A minibinder against a cytochrome c domain protein

The starting design is a 79-residue minibinder, modelled against a cytochrome c domain-containing protein from Alphaproteobacteria.

Target: MLTGMLTAGTVACFAALAQDAPTTPDGMPTYIVKDGQVDKGTYNGYRRFHATCHTCHGFDASGSSFAPSLADSLKRLSYDDFKEVVVNGRQNQGATGDKVMPSFGLDPNIMDHLDDIYRYLKARADGALPGGRPQRIGG

Starting design: GMKFNIDGYEVETIPGVVPEGDENSIEWRFRVPKELSILKAVEYLEEEYKEYIKSMDAKLIGFEVEEEEDYYVLILIIR

Predicted complex (target, then binder):
Amino acid sequence: MLTGMLTAGTVACFAALAQDAPTTPDGMPTYIVKDGQVDKGTYNGYRRFHATCHTCHGFDASGSSFAPSLADSLKRLSYDDFKEVVVNGRQNQGATGDKVMPSFGLDPNIMDHLDDIYRYLKARADGALPGGRPQRIGG
Amino acid sequence: GMKFNIDGYEVETIPGVVPEGDENSIEWRFRVPKELSILKAVEYLEEEYKEYIKSMDAKLIGFEVEEEEDYYVLILIIR
């Protein structure tokens, strides 16, 4: 009869954690999309992507003549693979030929926000977030 | 970054900025040779990015210029 009171402590923790920078139980960055609205981390990822990455990877991460669609690539790339490419760059890409993904491993404007960029890209790749500017949960 | 030929001069994208005090703005940054008119650069880049800006449900609301030793940094403010 005392065993039913174990739930109170867990409820408070999930609400605070889920709004800003959601993670899976295993610690992977993830997103919350609710009625076209996103968590703060995913929104930051949108802004960071469209400040720098979009010039080569296109509007909404949909690709361009210069670089592949990340909305497509992230369907198959793991979080660790994504990080490795952003940190180290990549040369001699076969699909488009002449272009080089530069290394961002020494750029704190990217590296300090890499998880949020991943949240945004993964939401796009999973089909959970449509194109265009998202709104934030809670405005 | 990406390179543009504007009036015979090479203009190049450089990493942008997300302003801390304005949650709705994004800053796009470009390296611009000092010989090129800033207003010509702005006019060209606004047209070049016109479809992207529209797709973001945004507008080019202004620009700023920072002077470096060998070039200008042109900053387009997208909101």

The binder lays a long loop and the following strand across a largely helical site. In the loop, G16 hydrogen-bonds through its backbone to the target's A51 and T52, V18 rests on R47 and R48, and E23 forms a salt bridge with R136. From the strand, I26 covers the target's R47, H50 and A51, while W28 hydrogen-bonds to H54 and the backbone of H50. The binder's first helix sets Y52 against the target's F59 and M56 against H50.

All structures and effects described here come from computation, not from experiment. Each round makes replacements in the template, the best design so far, and is compared with it.

Round 1 introduces V18A and I26S, and the variant ranks worse. No reliable pose emerges. Both replacements shorten hydrophobic side chains, which plausibly leaves the target's R47, R48, H50 and A51 less well covered.

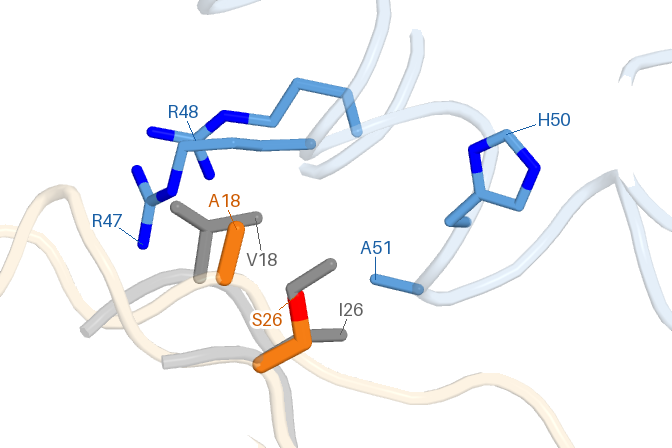
V18A and I26S near the target's R47, R48, H50 and A51, with old side chains gray, new ones orange and target residues blue. In every panel, a dashed line is a polar contact in that particular model; some don't hold up in repeat predictions, and the text doesn't count them.

With D22I and N24K in round 2, predicted binding is about the same, and the template stays. Isoleucine keeps the backbone hydrogen bond to the target's R47, which needs no particular side chain, although the binder's E23 loses its own. Lysine gives up asparagine's hydrogen bond to the target's R136 and lies against R133, where packing may offset the repulsion between like charges.

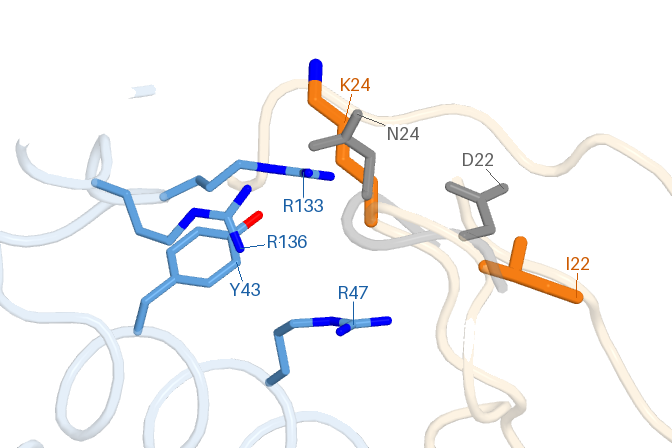
D22I and N24K with the target's Y43, R47, R133 and R136.

Round 3, M2S with A58V, also ranks level and is set aside. Serine trades methionine's packing on the target's T55 and F66 for a hydrogen bond to the T55 backbone. Valine fits more closely against R133, and the binder's M56 gains contact with Y46. These gains and losses may cancel.

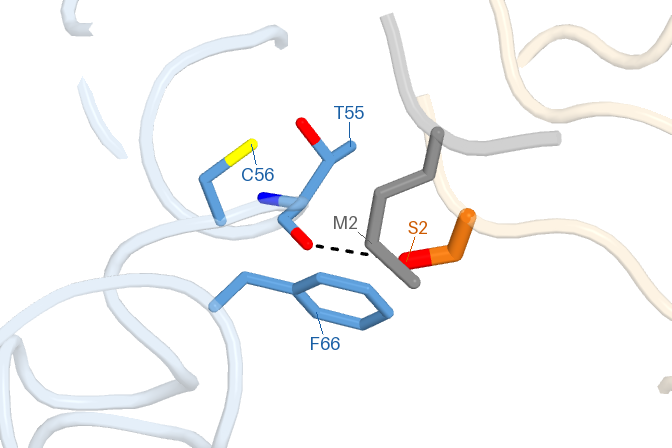
M2S beside the target's T55, C56 and F66.

The combination of V18L, N24D and W28Y in round 4 underperforms in silico. Its placement is uncertain, so the new contacts are unknown. Leucine alters the shape presented to the target's R47 and R48, aspartate adds charge near R136, and tyrosine removes the indole that met H50 and H54. Their effects cannot be separated.

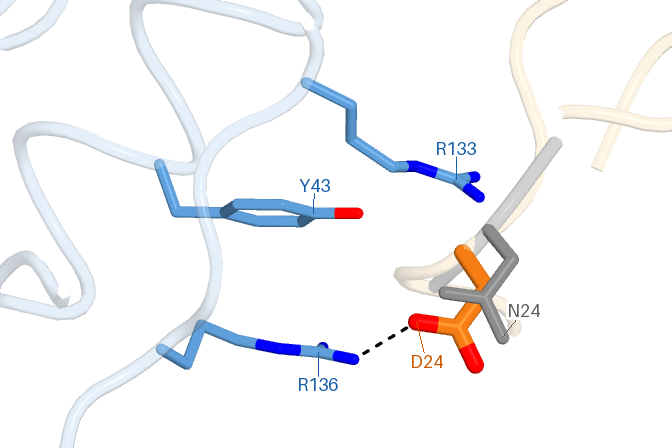
N24D near the target's Y43, R133 and R136.

Round 5 brings T13S, E20R and I26P, and is predicted to bind more weakly, without a dependable pose. The binder's E20 had no steady contact, but serine drops a methyl group beside the target's T55. Proline, lacking a backbone NH, may distort the strand where isoleucine covered R47, H50 and A51.

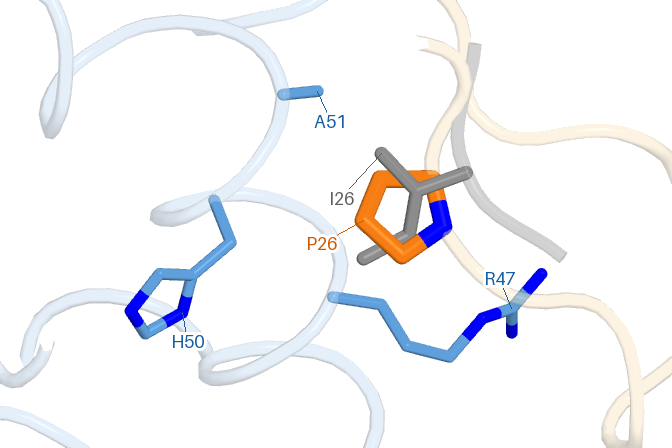
I26P with the target's R47, H50 and A51.

For P15Q, I26K and M56K in round 6, predicted binding is far weaker. The model finds no convincing placement. Nonpolar contacts with the target's T52, A51 and H50 are all disturbed at once, and the lysines may be unwelcome so near its arginines.

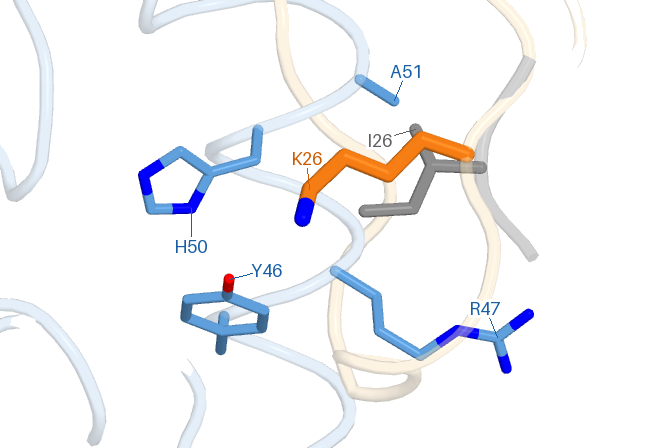
I26K, laid onto the template's pose, near the target's Y46, R47, H50 and A51.

Round 7 tests P19D, I26E and E27G, with essentially no change in rank, so the template remains. Positions 19 and 27 only graze the target before and after. Glutamate leaves isoleucine's patch to pack on the target's Y46 and form a salt bridge with R133. The loop's contacts shift too: the binder's V17 now meets R47 and R48, while G16 loses its bond to A51. The new salt bridge may help repay the lost packing.

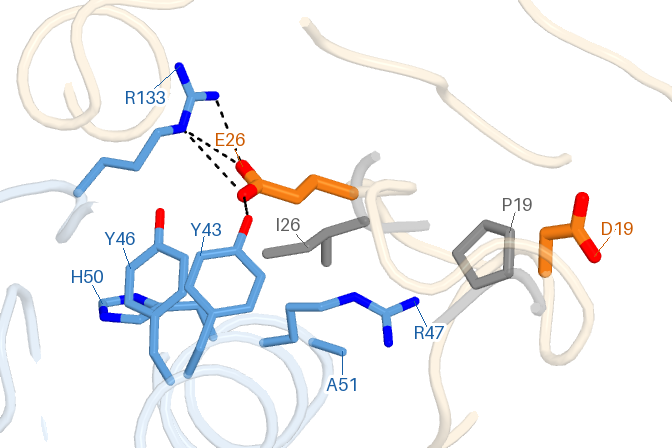
I26E and P19D with the target's Y43, Y46, R47, H50, A51 and R133.

G16S and M56F, in round 8, rank worse and yield no trustworthy pose. Glycine lets the binder's backbone approach the target's A51 and T52, and even serine could crowd that approach. Alternatively, a rigid phenyl ring may fit against H50 less well than flexible methionine.

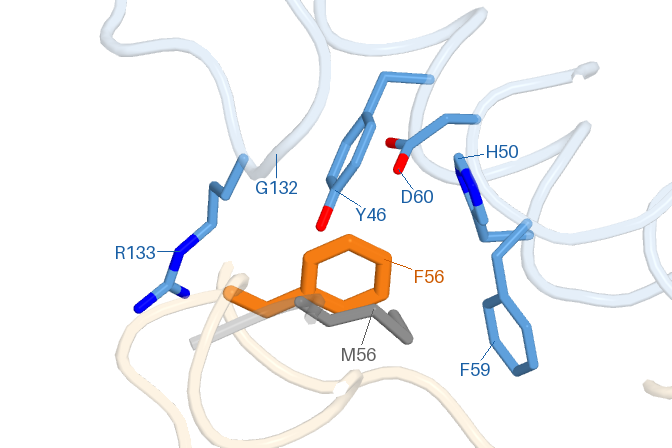
M56F near the target's Y46, H50, F59 and R133.

Round 9 pairs N24D with L39E and is predicted to bind more tightly, becoming the template. Where asparagine hydrogen-bonded to the target's R136, aspartate forms salt bridges with R133 and R136 and a hydrogen bond with Y43. Charge complementarity is a plausible cause, although L39E, in the first helix and without steady target contact, may contribute indirectly.

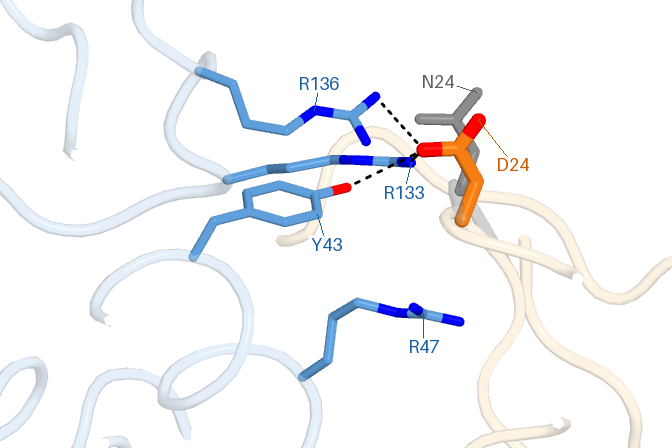
N24D among the target's Y43, R47, R133 and R136.

E23K, Y49W and Y52F leave the ranking about unchanged in round 10 and are not kept. Lysine forfeits the salt bridge to the target's R136 but packs against it, while its backbone bonds to Y43 and R47. Position 49 shifts its contact from the target's F59 to T55. Phenylalanine at 52 still meets F59, suggesting that the ring matters more than the hydroxyl.

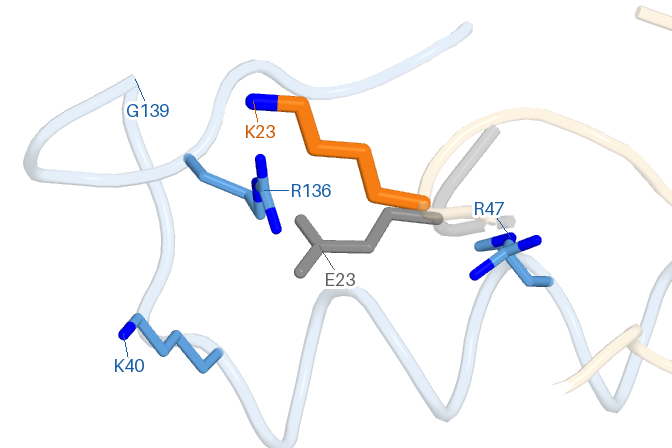
E23K with the target's K40, R47 and R136.

In round 11, D24Q with S25A outperforms the template in silico and replaces it. Glutamine loses aspartate's salt bridges and hydrogen bond, merely brushing the target's Y43, R47 and R133. Alanine retains serine's backbone bond to R47. The binder's E23 gains a backbone bond to Y43, while W28 loses its packing on A51. These contacts do not readily explain the gain.

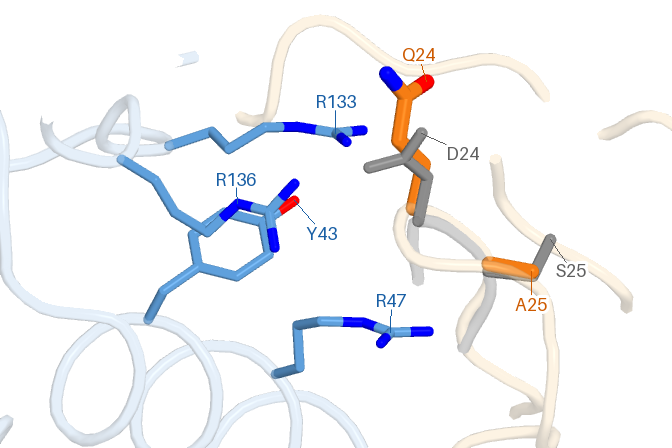
D24Q and S25A beside the target's Y43, R47, R133 and R136.

Round 12 combines Q24D with F63Y, and predicted binding is weaker. Aspartate recovers its bonds to the target's Y43, R133 and R136, and position 63, in the fourth strand, makes no steady contact in either form. The loss is unexplained, though the added hydroxyl might disturb the binder's own fold.

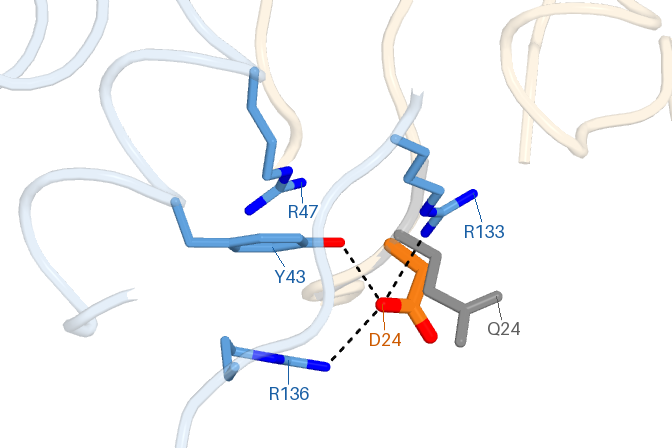
Q24D with the target's Y43, R47, R133 and R136.

With W28Y and D57H, round 13 ranks far worse. Tyrosine still touches the target's H54 but loses tryptophan's hydrogen bonds to H50 and H54 and its packing on F59. The binder's G16 also loses its bond to T52, and a new bond from Y49 to H54 evidently fails to compensate. Position 57 only skims R133 either way, so the missing indole is the likelier cause.

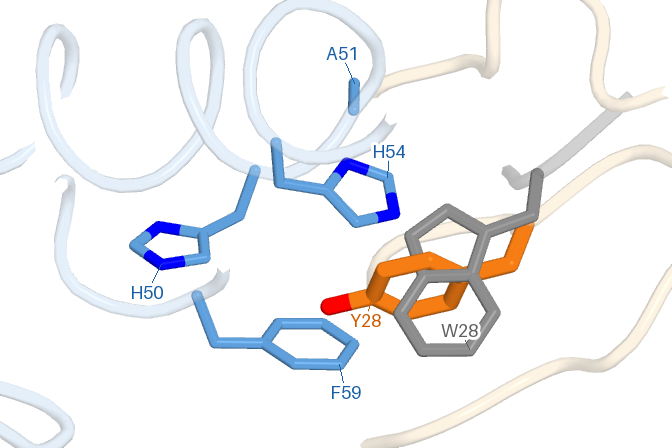
W28Y against the target's H50, A51, H54 and F59.

Round 14, W28Q with D57E, is predicted to bind far more weakly and has no settled pose. Glutamine can form hydrogen bonds but offers no broad ring to the target's H54 and F59. Since D57E keeps the charge at a marginal contact, suspicion again falls on position 28.

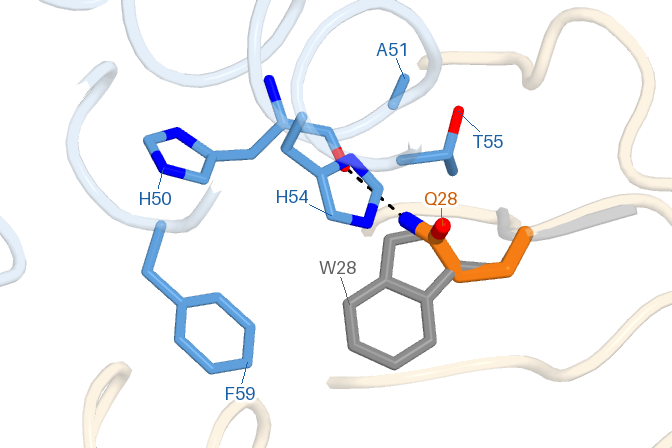
W28Q near the target's H50, A51, H54, T55 and F59.

V18L, Y52F and M56K underperform by a wide margin in silico in round 15, leaving the pose unresolved. Y52F was tolerated earlier, which points toward the others. Leucine may not fit valine's place on the target's R47 and R48, and lysine puts a charge where methionine packed on H50 and F59, close to R133.

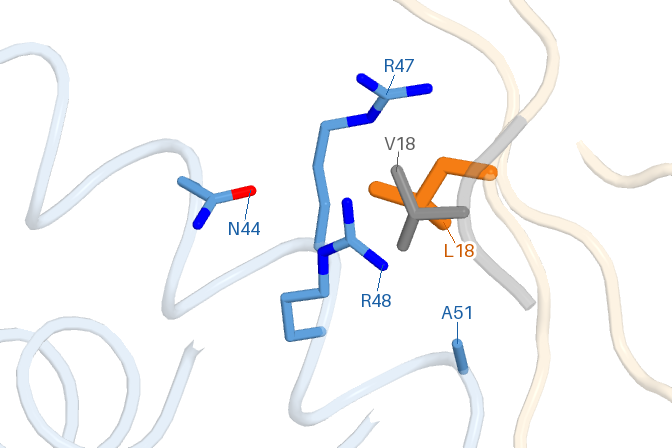
V18L with the target's N44, R47, R48 and A51.

Round 16 applies V17S, Q24D and R29K, ranks better and becomes the template. Aspartate again bonds to the target's Y43, R133 and R136. Serine, like valine, lightly touches A51, and now also N109, while position 29 still has no steady contact. The binder's W28 regains its packing on A51, and E23 loses its backbone bond to Y43. Given round 12, aspartate cannot be credited alone.

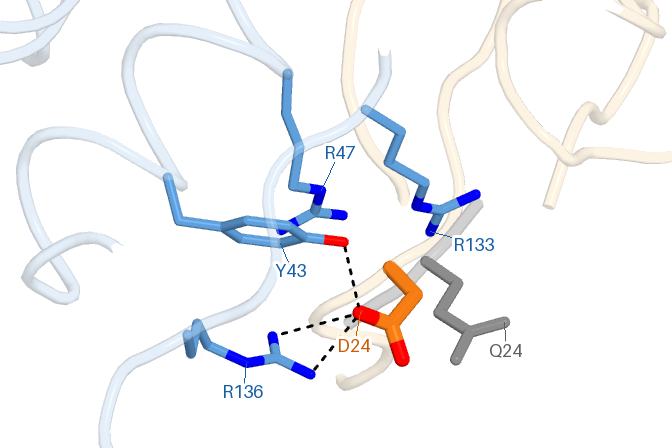
Q24D beside the target's Y43, R47, R133 and R136.

This variant is the best overall. Carrying V17S, N24D, S25A, R29K and L39E, it ranks far better than the starting design, with a confidently predicted interface.

Final design: GMKFNIDGYEVETIPGSVPEGDEDAIEWKFRVPKELSIEKAVEYLEEEYKEYIKSMDAKLIGFEVEEEEDYYVLILIIR

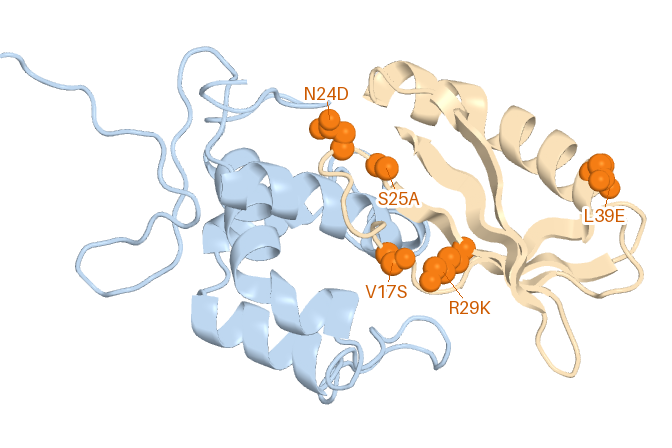
The final complex, with the target pale blue, the binder pale orange and side chains that differ from the start as orange spheres.

For this target, the predictions favor a binder that covers the helical stretch from R47 to T55 with closely fitted, mostly nonpolar side chains. The clearest preference is tryptophan at binder position 28, combining a broad ring with hydrogen bonds to the target's H50 and H54. The best designs also keep glycine at 16, valine at 18, isoleucine at 26, an aromatic ring at 52 and methionine at 56. Backbone bonds from the loop hold the target's R47 and allow varied side chains at 22, 23 and 25. Aspartate at 24 complements the target's R133 and R136, but its predicted benefit depends on the accompanying replacements.

Though never tested singly, the changes the predictions discourage are tyrosine or glutamine at 28, alanine or leucine at 18, serine at 16, and lysine or phenylalanine at 56. At 26, serine, proline and lysine all accompany losses, whereas glutamate, which reaches the target's R133, appears tolerated.